# Designing a minibinder for a lipoprotein with a Yx(FWY)xxD motif

The target is a lipoprotein with a Yx(FWY)xxD motif, from Acidimicrobiia.

Target sequence: MTFSTTSVAGLGTVVVDGAGRTVYILTTGDHTNVPCDDASGCTKAWPDLPLPDGVTSAKAGTGIDASLLGTKKLADGETYPTYNGWLMYEFAGDGGPGQGKGQGIHSFGGTWYALMANGNPVSGGGAAATSPTTGAASSGAGTPGY

Starting binder sequence: SERERRARLTRRLLAILERKVRRLKRKFRRTGNAEQLFRLHREVEREFAGEEDLKGPLIKYRTEFEKLVRRHNQ

A model of the two together, with the target as the first chain:
Amino acid sequence: MTFSTTSVAGLGTVVVDGAGRTVYILTTGDHTNVPCDDASGCTKAWPDLPLPDGVTSAKAGTGIDASLLGTKKLADGETYPTYNGWLMYEFAGDGGPGQGKGQGIHSFGGTWYALMANGNPVSGGGAAATSPTTGAASSGAGTPGY
Amino acid sequence: SERERRARLTRRLLAILERKVRRLKRKFRRTGNAEQLFRLHREVEREFAGEEDLKGPLIKYRTEFEKLVRRHNQ
């Protein structure tokens, strides 16, 4: 499983998975992972990315800092890649690569953020800079995750 | 259109369900643990219970797991 970076409109250069899909993390802002698992129903809306059997690490593609790639074994017995300590997920509401519709969604006990190449969550604080008027932030209306 | 967006979401959710099912089958082949398989599968069924367009696939996969366990125990 190889992670890379790409440019996504409204988000800048962000981490993507091997399918080119934007990845997200879930946090309350304290640099800790809020759990997202099958038992909570979270992974239907935010699919997880376990490493395949026998694979012990992810690979760094274009724009990825390999020193920030790690792994974490969870209670389900699977090993998951991490980037700067963040567990990473897809978003079911993204129709394909090049979309970032999960950014800023509040659900499952935290807020979802895409990741920058430096391993930090993309800040939502610049909302006015890219969509200055009506409707811009609310374009997330089609995002479930509830 | 709204219809197109809903159709894309349904296809996406089916693909996510199929990924989860394949993962459960691999785990069962590795462990032989039928109780674990059915317990984890019930969690998946609960997670997708509100998805009316996936009801058929959910029934199909339950049947497949029952057959898989039966063959393993032979």

All structures and outcomes here are predictions from a structural model, plausible but not verified by measurement.

## The helices and loop along the target's charged surface

Problem: The starting binder is the template, the best design so far, on which each candidate is built and against which it is judged. Binder I16, in helix 1, rests against target P47, while E43, in helix 2, grazes target D38 and A39. How does a candidate with I16V and E43K fare?

Solution: It comes out far behind in the prediction, with no reliable placement on the target. The shorter valine may cover the proline less well, though the charge reversal could also contribute.

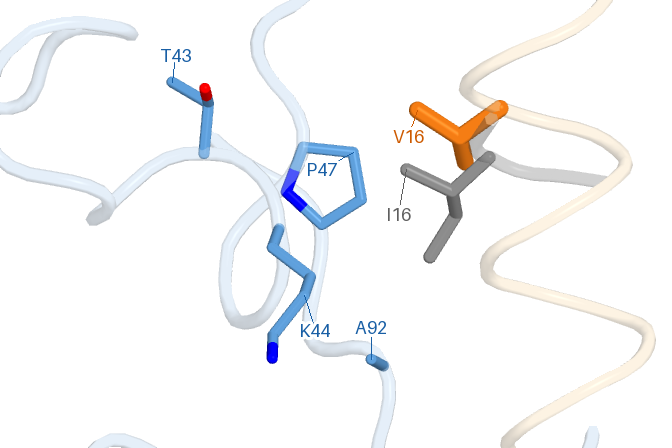
I16V is overlaid on the template's pose near target T43, K44, P47 and A92, with the old side chain gray, the new one orange and target residues blue. In every panel, a dashed line is a polar contact in that particular model; the discussion ignores those that don't recur across predictions.

Problem: Binder R30, in helix 1, forms a salt bridge with target D53. Binder E47, in helix 2, lies against target G41 and K44 and hydrogen-bonds to target T43 and K44, close to the like-charged target D38. What follows from R30D and E47K?

Solution: Predicted binding is much weaker, and no dependable complex emerges. Aspartate would put an acid opposite target D53, while lysine may be repelled by target K44.

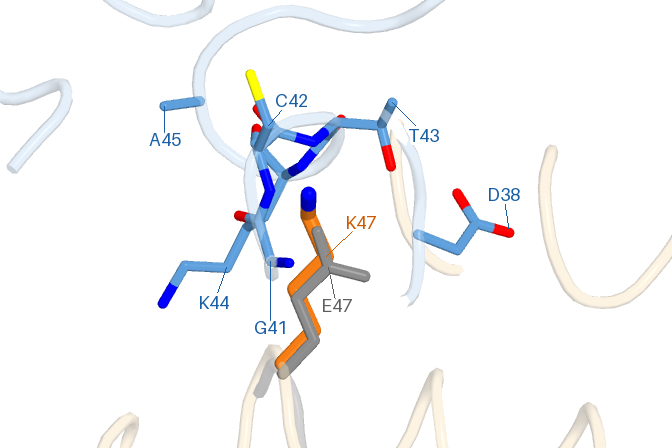
E47K is superimposed on the template's pose beside target D38, G41, T43 and K44.

Problem: What if the same binder residues, R30 facing target D53 and E47 against target G41 and K44, receive R30P and E47Q?

Solution: The result is a large predicted loss, with the pose left uncertain. Proline cannot form the salt bridge and probably distorts helix 1, which could mask any effect of glutamine.

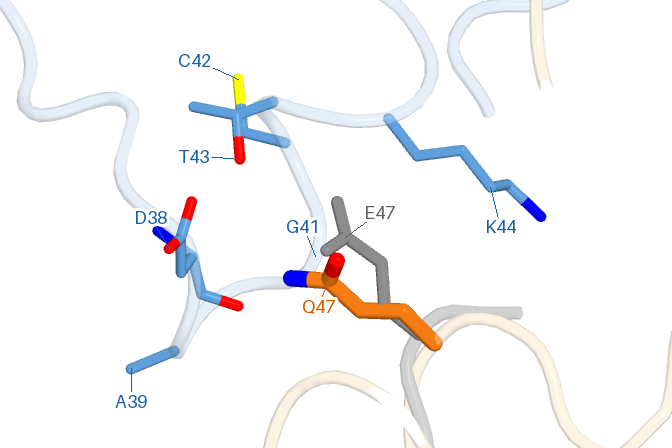
E47Q is laid onto the template's pose near target D38, G41, T43 and K44.

Problem: Binder E51, in a loop, forms a salt bridge with target K44. Binder G56, in helix 3, has no lasting target contact. What do E51H and G56P do?

Solution: Predicted affinity decreases sharply, and the binder finds no clear position. A mostly neutral histidine is likely a poor partner for lysine, and proline may strain the binder's fold.

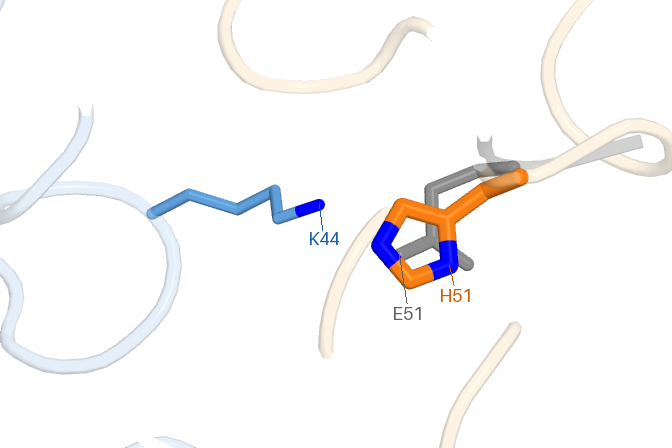
E51H appears on the template's pose with target K44.

Problem: Binder K20, in helix 1, pairs with target D38 and both touches and hydrogen-bonds to target T43. Binder F48, in helix 2, leans on target K44. How do K20F and F48D compare with the template?

Solution: The candidate greatly underperforms in silico and has no trustworthy pose. Phenylalanine cannot supply lysine's polar bonds, and aspartate lacks a ring's broad nonpolar surface, so either edit could be responsible.

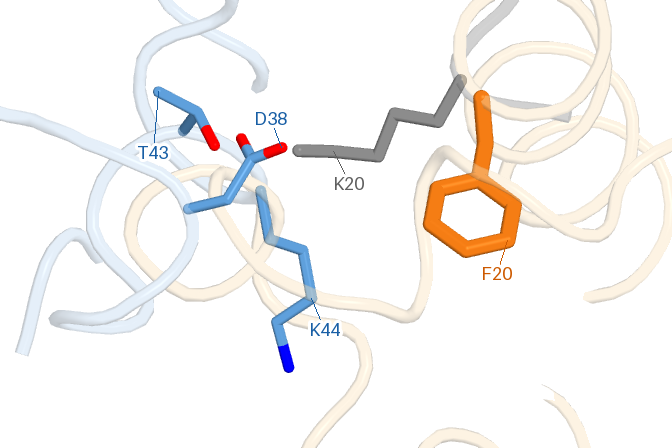
K20F is overlaid on the template's pose near target D38, T43 and K44.

Problem: Binder L9, in helix 1, only brushes target A92, whereas E47 fits against target G41 and K44. What is the effect of L9V with E47W?

Solution: Predicted binding is far weaker, with no settled arrangement of the two proteins. Tryptophan may be too bulky for this spot, and valine is less favorable than leucine in a helix.

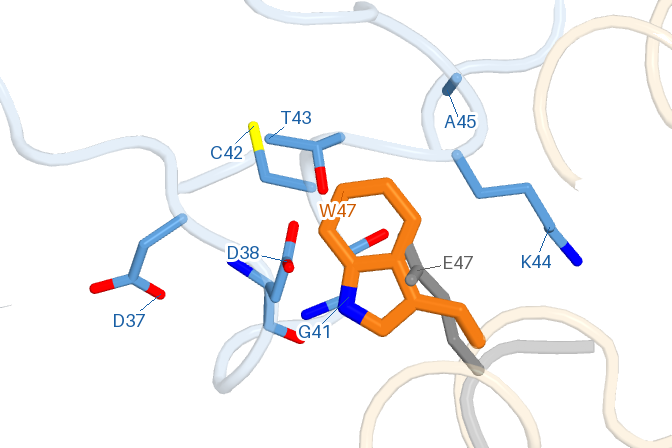
E47W is placed on the template's pose among target D38, G41, T43 and K44.

Problem: In helix 1, binder R23 forms a salt bridge with target D48 and lies over target P50, while R30 pairs with target D53. What happens with R23V and R30M?

Solution: This candidate falls well behind in the prediction and cannot be placed reliably. Both replacements are uncharged, which probably lessens the helix's attraction to these acidic loop residues.

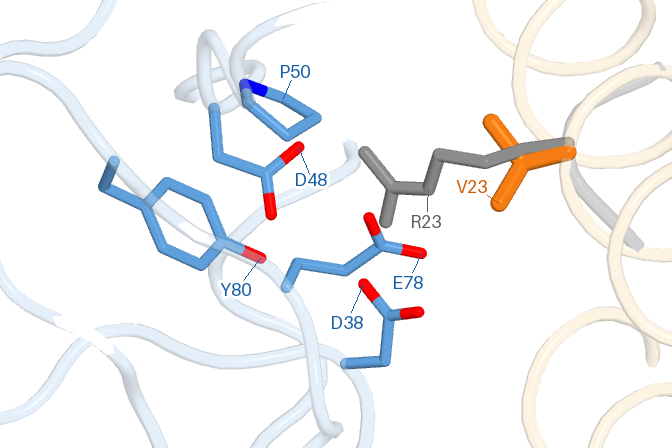
R23V is shown on the template's pose near target D38, D48, P50, E78 and Y80.

## Around target K44

Problem: The template is still the starting binder, with I16 against target P47 and F48 against target K44. How do I16V and F48L fare together?

Solution: They bring a large predicted loss and an unresolved pose. Both side chains stay hydrophobic but shrink, suggesting that size or shape matters at one or both positions.

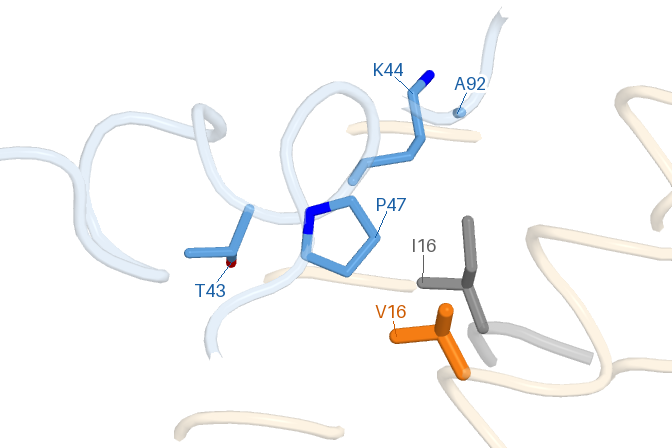
I16V is superimposed on the template's pose beside target T43, K44, P47 and A92.

Problem: Binder E47 touches and hydrogen-bonds to target K44, and binder E51 pairs with that lysine's charge. What comes of E47K and E51D?

Solution: Predicted affinity decreases steeply, leaving no credible pose to inspect. Aspartate keeps the loop's charge but may not reach target K44, while the new lysine could repel it.

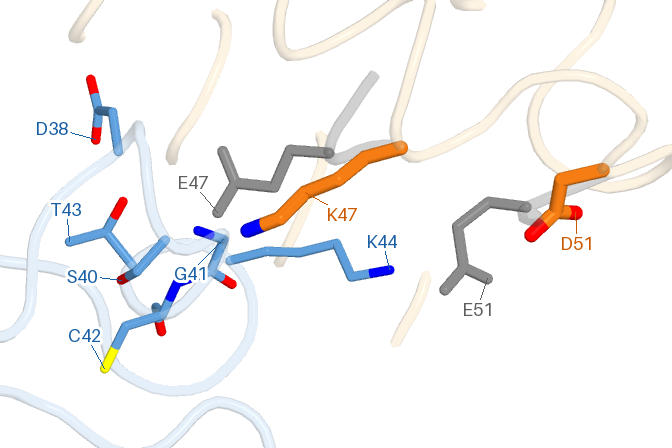
E47K and E51D are laid onto the template's pose near target D38, G41, T43 and K44.

Problem: Binder L13, in helix 1, presses against target K44, the salt-bridge partner of binder E51. What do L13T and E51I do?

Solution: The candidate underperforms heavily in silico, and its position is uncertain. Lysine has a hydrocarbon stem and a charged tip: threonine probably covers less of the stem, and isoleucine cannot pair with the tip.

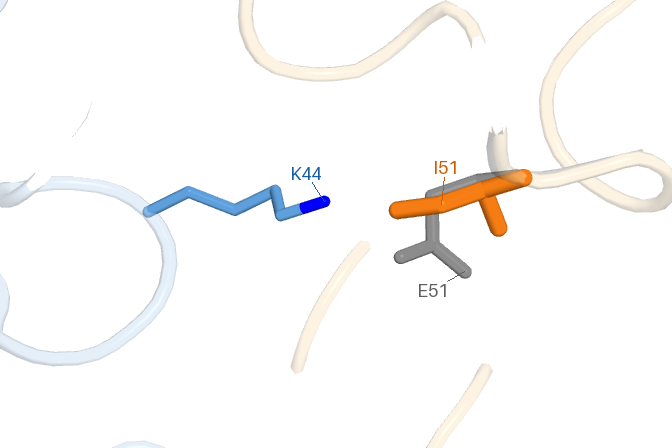
E51I is overlaid on the template's pose next to target K44.

Problem: In helix 2, binder E43 skims target D38 and A39, and E47 sits near target D38 while hydrogen-bonding to target T43 and K44. How do E43Y and E47Q fare?

Solution: Predicted binding is much weaker, with no dependable pose. Removing acids near target D38 is apparently not enough. Tyrosine may crowd the site, or the polar glutamine may suit it poorly.

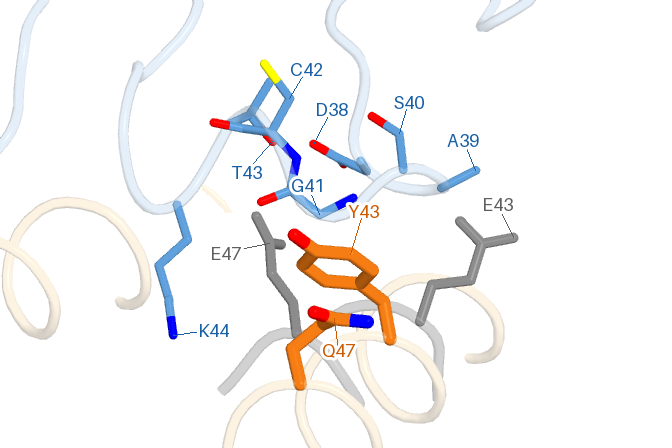
E47Q and E43Y appear on the template's pose with target D38, A39, G41, T43 and K44.

Problem: Binder L13 lies against target K44, while R46, in helix 2, makes no persistent target contact. What follows from L13Q and R46E?

Solution: A large predicted loss follows, and the new contacts cannot be read with confidence. Glutamine may weaken a nonpolar contact, while reversing the charge at position 46 could disturb the binder itself.

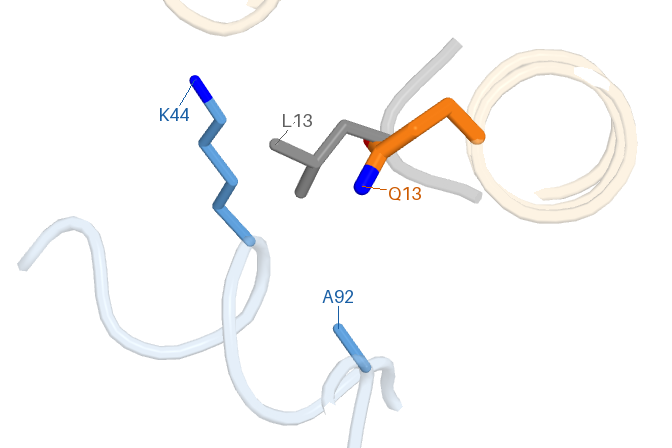
L13Q is shown with target K44 and A92.

## Near target D38 and E78

Problem: Binder K27, in helix 1, forms a salt bridge with target E78 and a hydrogen bond to the backbone of target D76. Binder E47 contacts target G41, T43 and K44 beside the acidic target D38. What do K27R and E47M do?

Solution: The candidate comes out far ahead in the prediction and becomes the template. R27 keeps the lysine's interactions. M47 nestles against target D38, G41 and K44, retaining a hydrogen bond from its own backbone to K44 but losing the one to T43. A flexible, nonpolar side chain plausibly replaces charge repulsion with packing, although neither edit is tested alone.

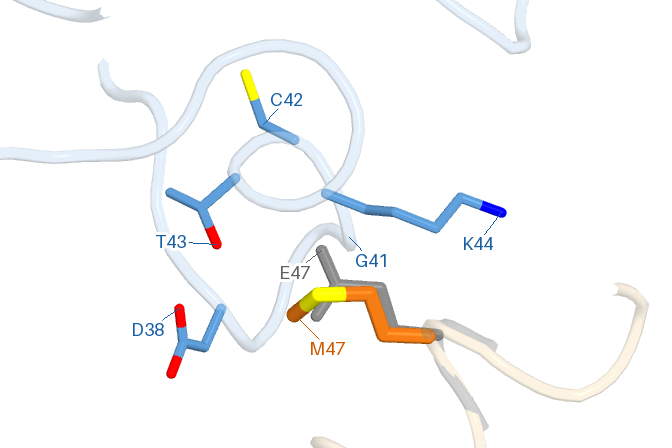
E47M is shown among target D38, G41, C42, T43 and K44.

Problem: In the template carrying R27 and M47, binder E43 rests on target A39, and H41, also in helix 2, has no regular target contact. How do H41F and E43I fare?

Solution: Predicted affinity increases, and both edits join the template. I43 lies against target D38, while F41 still has no steady target partner. Replacing an acid with a nonpolar group near that aspartate may help, as might an effect of phenylalanine within the binder.

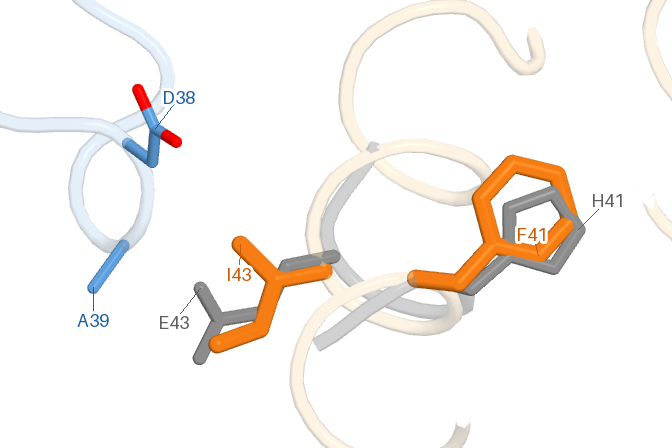
E43I and H41F are shown with target D38 and A39.

## Helix 1 and its neighbors

Problem: In the updated template, binder L13 touches target K44, and I16 touches target P47 and A92. What is the effect of L13E with I16V?

Solution: Predicted binding is far weaker. E13 still lies against target K44 and adds a salt bridge to it, but V16 only grazes target T43, K44 and P47, and binder R12 loses its packing against target R21. The new charge pair seemingly cannot offset looser packing. Every candidate with I16V comes out behind, though always with a second edit.

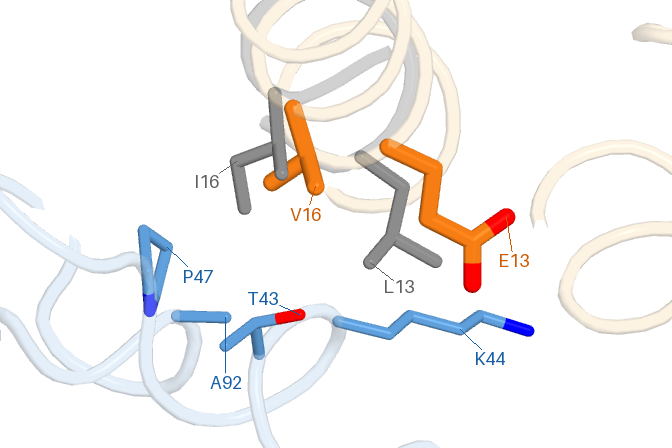
I16V and L13E are shown near target T43, K44, P47 and A92.

Problem: Binder L9 lightly contacts target A92 and Y146, while R22, further along helix 1, has no stable target partner. What happens with L9R and R22E?

Solution: Predicted affinity is about unchanged, so the template stays. R9 comes near the like-charged target K44, and E22 makes no lasting contact. Both positions seem peripheral, although opposing effects could cancel.

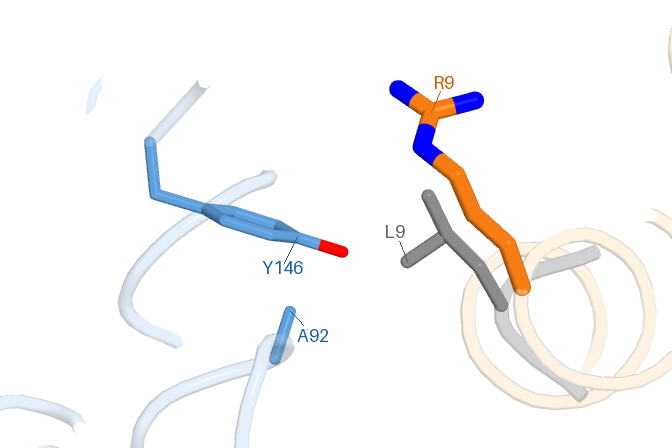
L9R is shown with target A92 and Y146.

Problem: Binder R12, in helix 1, forms a salt bridge with target E90 and lies against target A92 and the like-charged R21. Binder L9 brushes target A92 and Y146. How do L9V and R12I fare?

Solution: The candidate underperforms in silico. I12 keeps only the contact with target A92, and V9 has no steady contact. Losing the salt bridge and some packing probably outweighs any relief from repulsion by target R21.

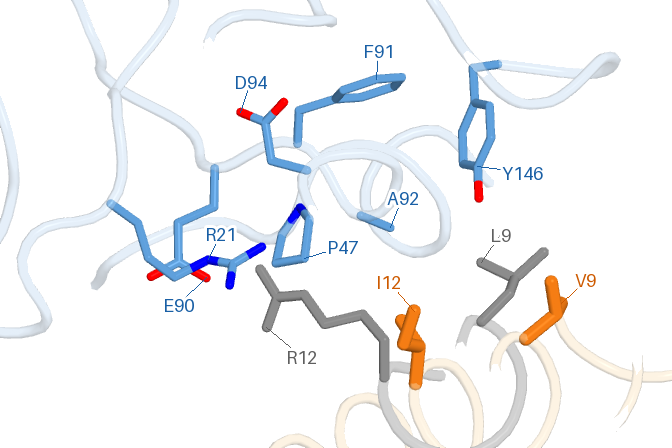
R12I and L9V are shown near target R21, E90, A92 and Y146.

Problem: Binder K20 bonds to target D38 and T43, and binder I43 rests against that same aspartate. What do K20I and I43V do?

Solution: They cause a large predicted loss, with no reliable pose. As with K20F, a nonpolar residue cannot keep lysine's salt bridge and hydrogen bond. That is a likely cause, though the smaller valine may contribute.

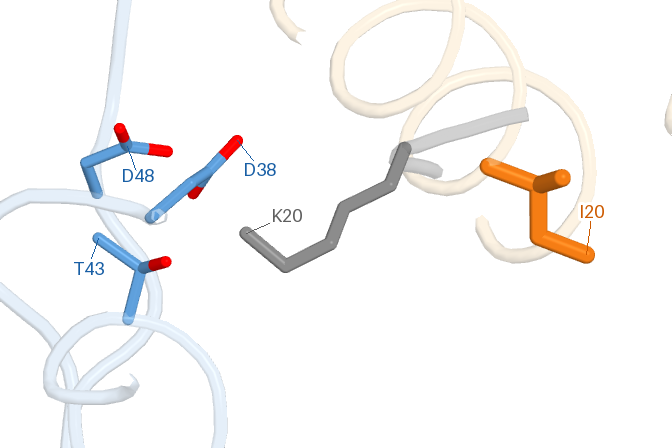
K20I is shown with target D38, T43 and D48.

Problem: Binder R12 pairs with target E90 and touches target R21 and A92, while the loop's E51 pairs with target K44. What comes of R12H and E51R?

Solution: Predicted affinity decreases greatly, and the binder shifts on the target. H12 touches target R21 and hydrogen-bonds to target E90, while R51 has no lasting contact. Binder K20 gains a salt bridge with target D48 but leaves target T43, and binder R19 loses its hydrogen bond to the D48 backbone. The salt bridges at positions 12 and 51 may help hold the template in place.

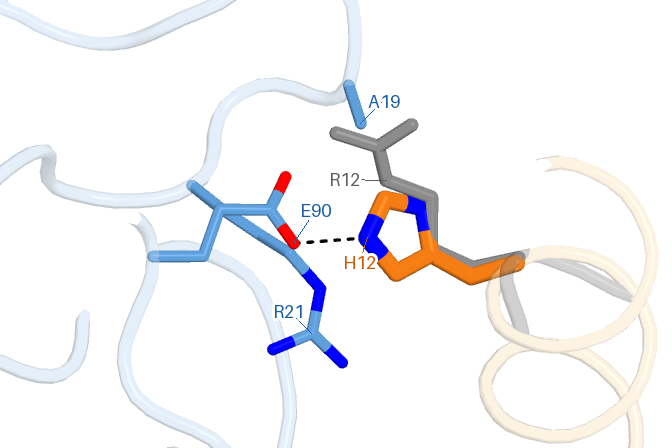
R12H is shown near target A19, R21 and E90, with the template laid onto the candidate's pose.

## The whole interface

The best design carries K27R, H41F, E43I and E47M. Its predicted binding is much stronger than the starting binder's, and its interface is modelled with confidence.

Final binder sequence: SERERRARLTRRLLAILERKVRRLKRRFRRTGNAEQLFRLFRIVERMFAGEEDLKGPLIKYRTEFEKLVRRHNQ

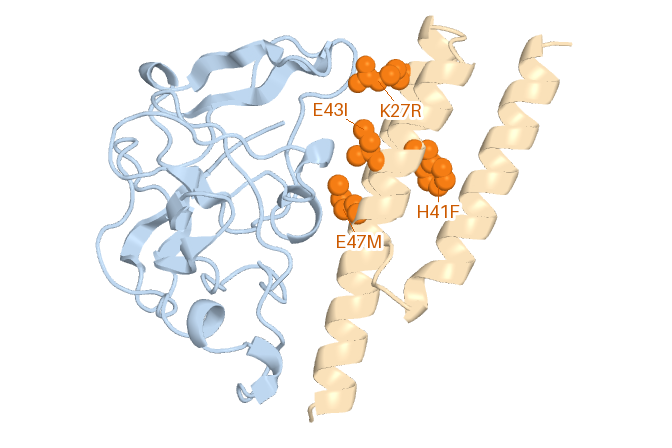
The whole final complex shows the target in pale blue and the binder in pale orange, with side chains that differ from the start as orange spheres.

The predictions favor long, positive side chains along helix 1, facing the target's acids. Binder R12 and R19 pair with target E90, K20 with target D38, R23 with target D38 and D48, and R27 with target E78. Binder R26 pairs with target D53, the role R30 has in the starting design.

They also favor well-fitted nonpolar side chains: binder I16 against target P47 and A92, I43 against target D38, and a flexible M47 across target D38, G41 and K44. Target K44 appears best served by hydrophobic packing from binder L13 and F48, together with the negative charge of E51. Binder positions 9 and 22 look more tolerant.

Because the edits come in pairs, advice on any one position is an inference. The predictions argue against removing helix 1's salt bridges, shrinking or adding polarity to the side chains at 13, 16 and 48, replacing E51, and putting proline in a helix. Near target D38 they favor isoleucine at 43 and methionine at 47 over the original acids, and give no support to lysine, glutamine or tryptophan at 47.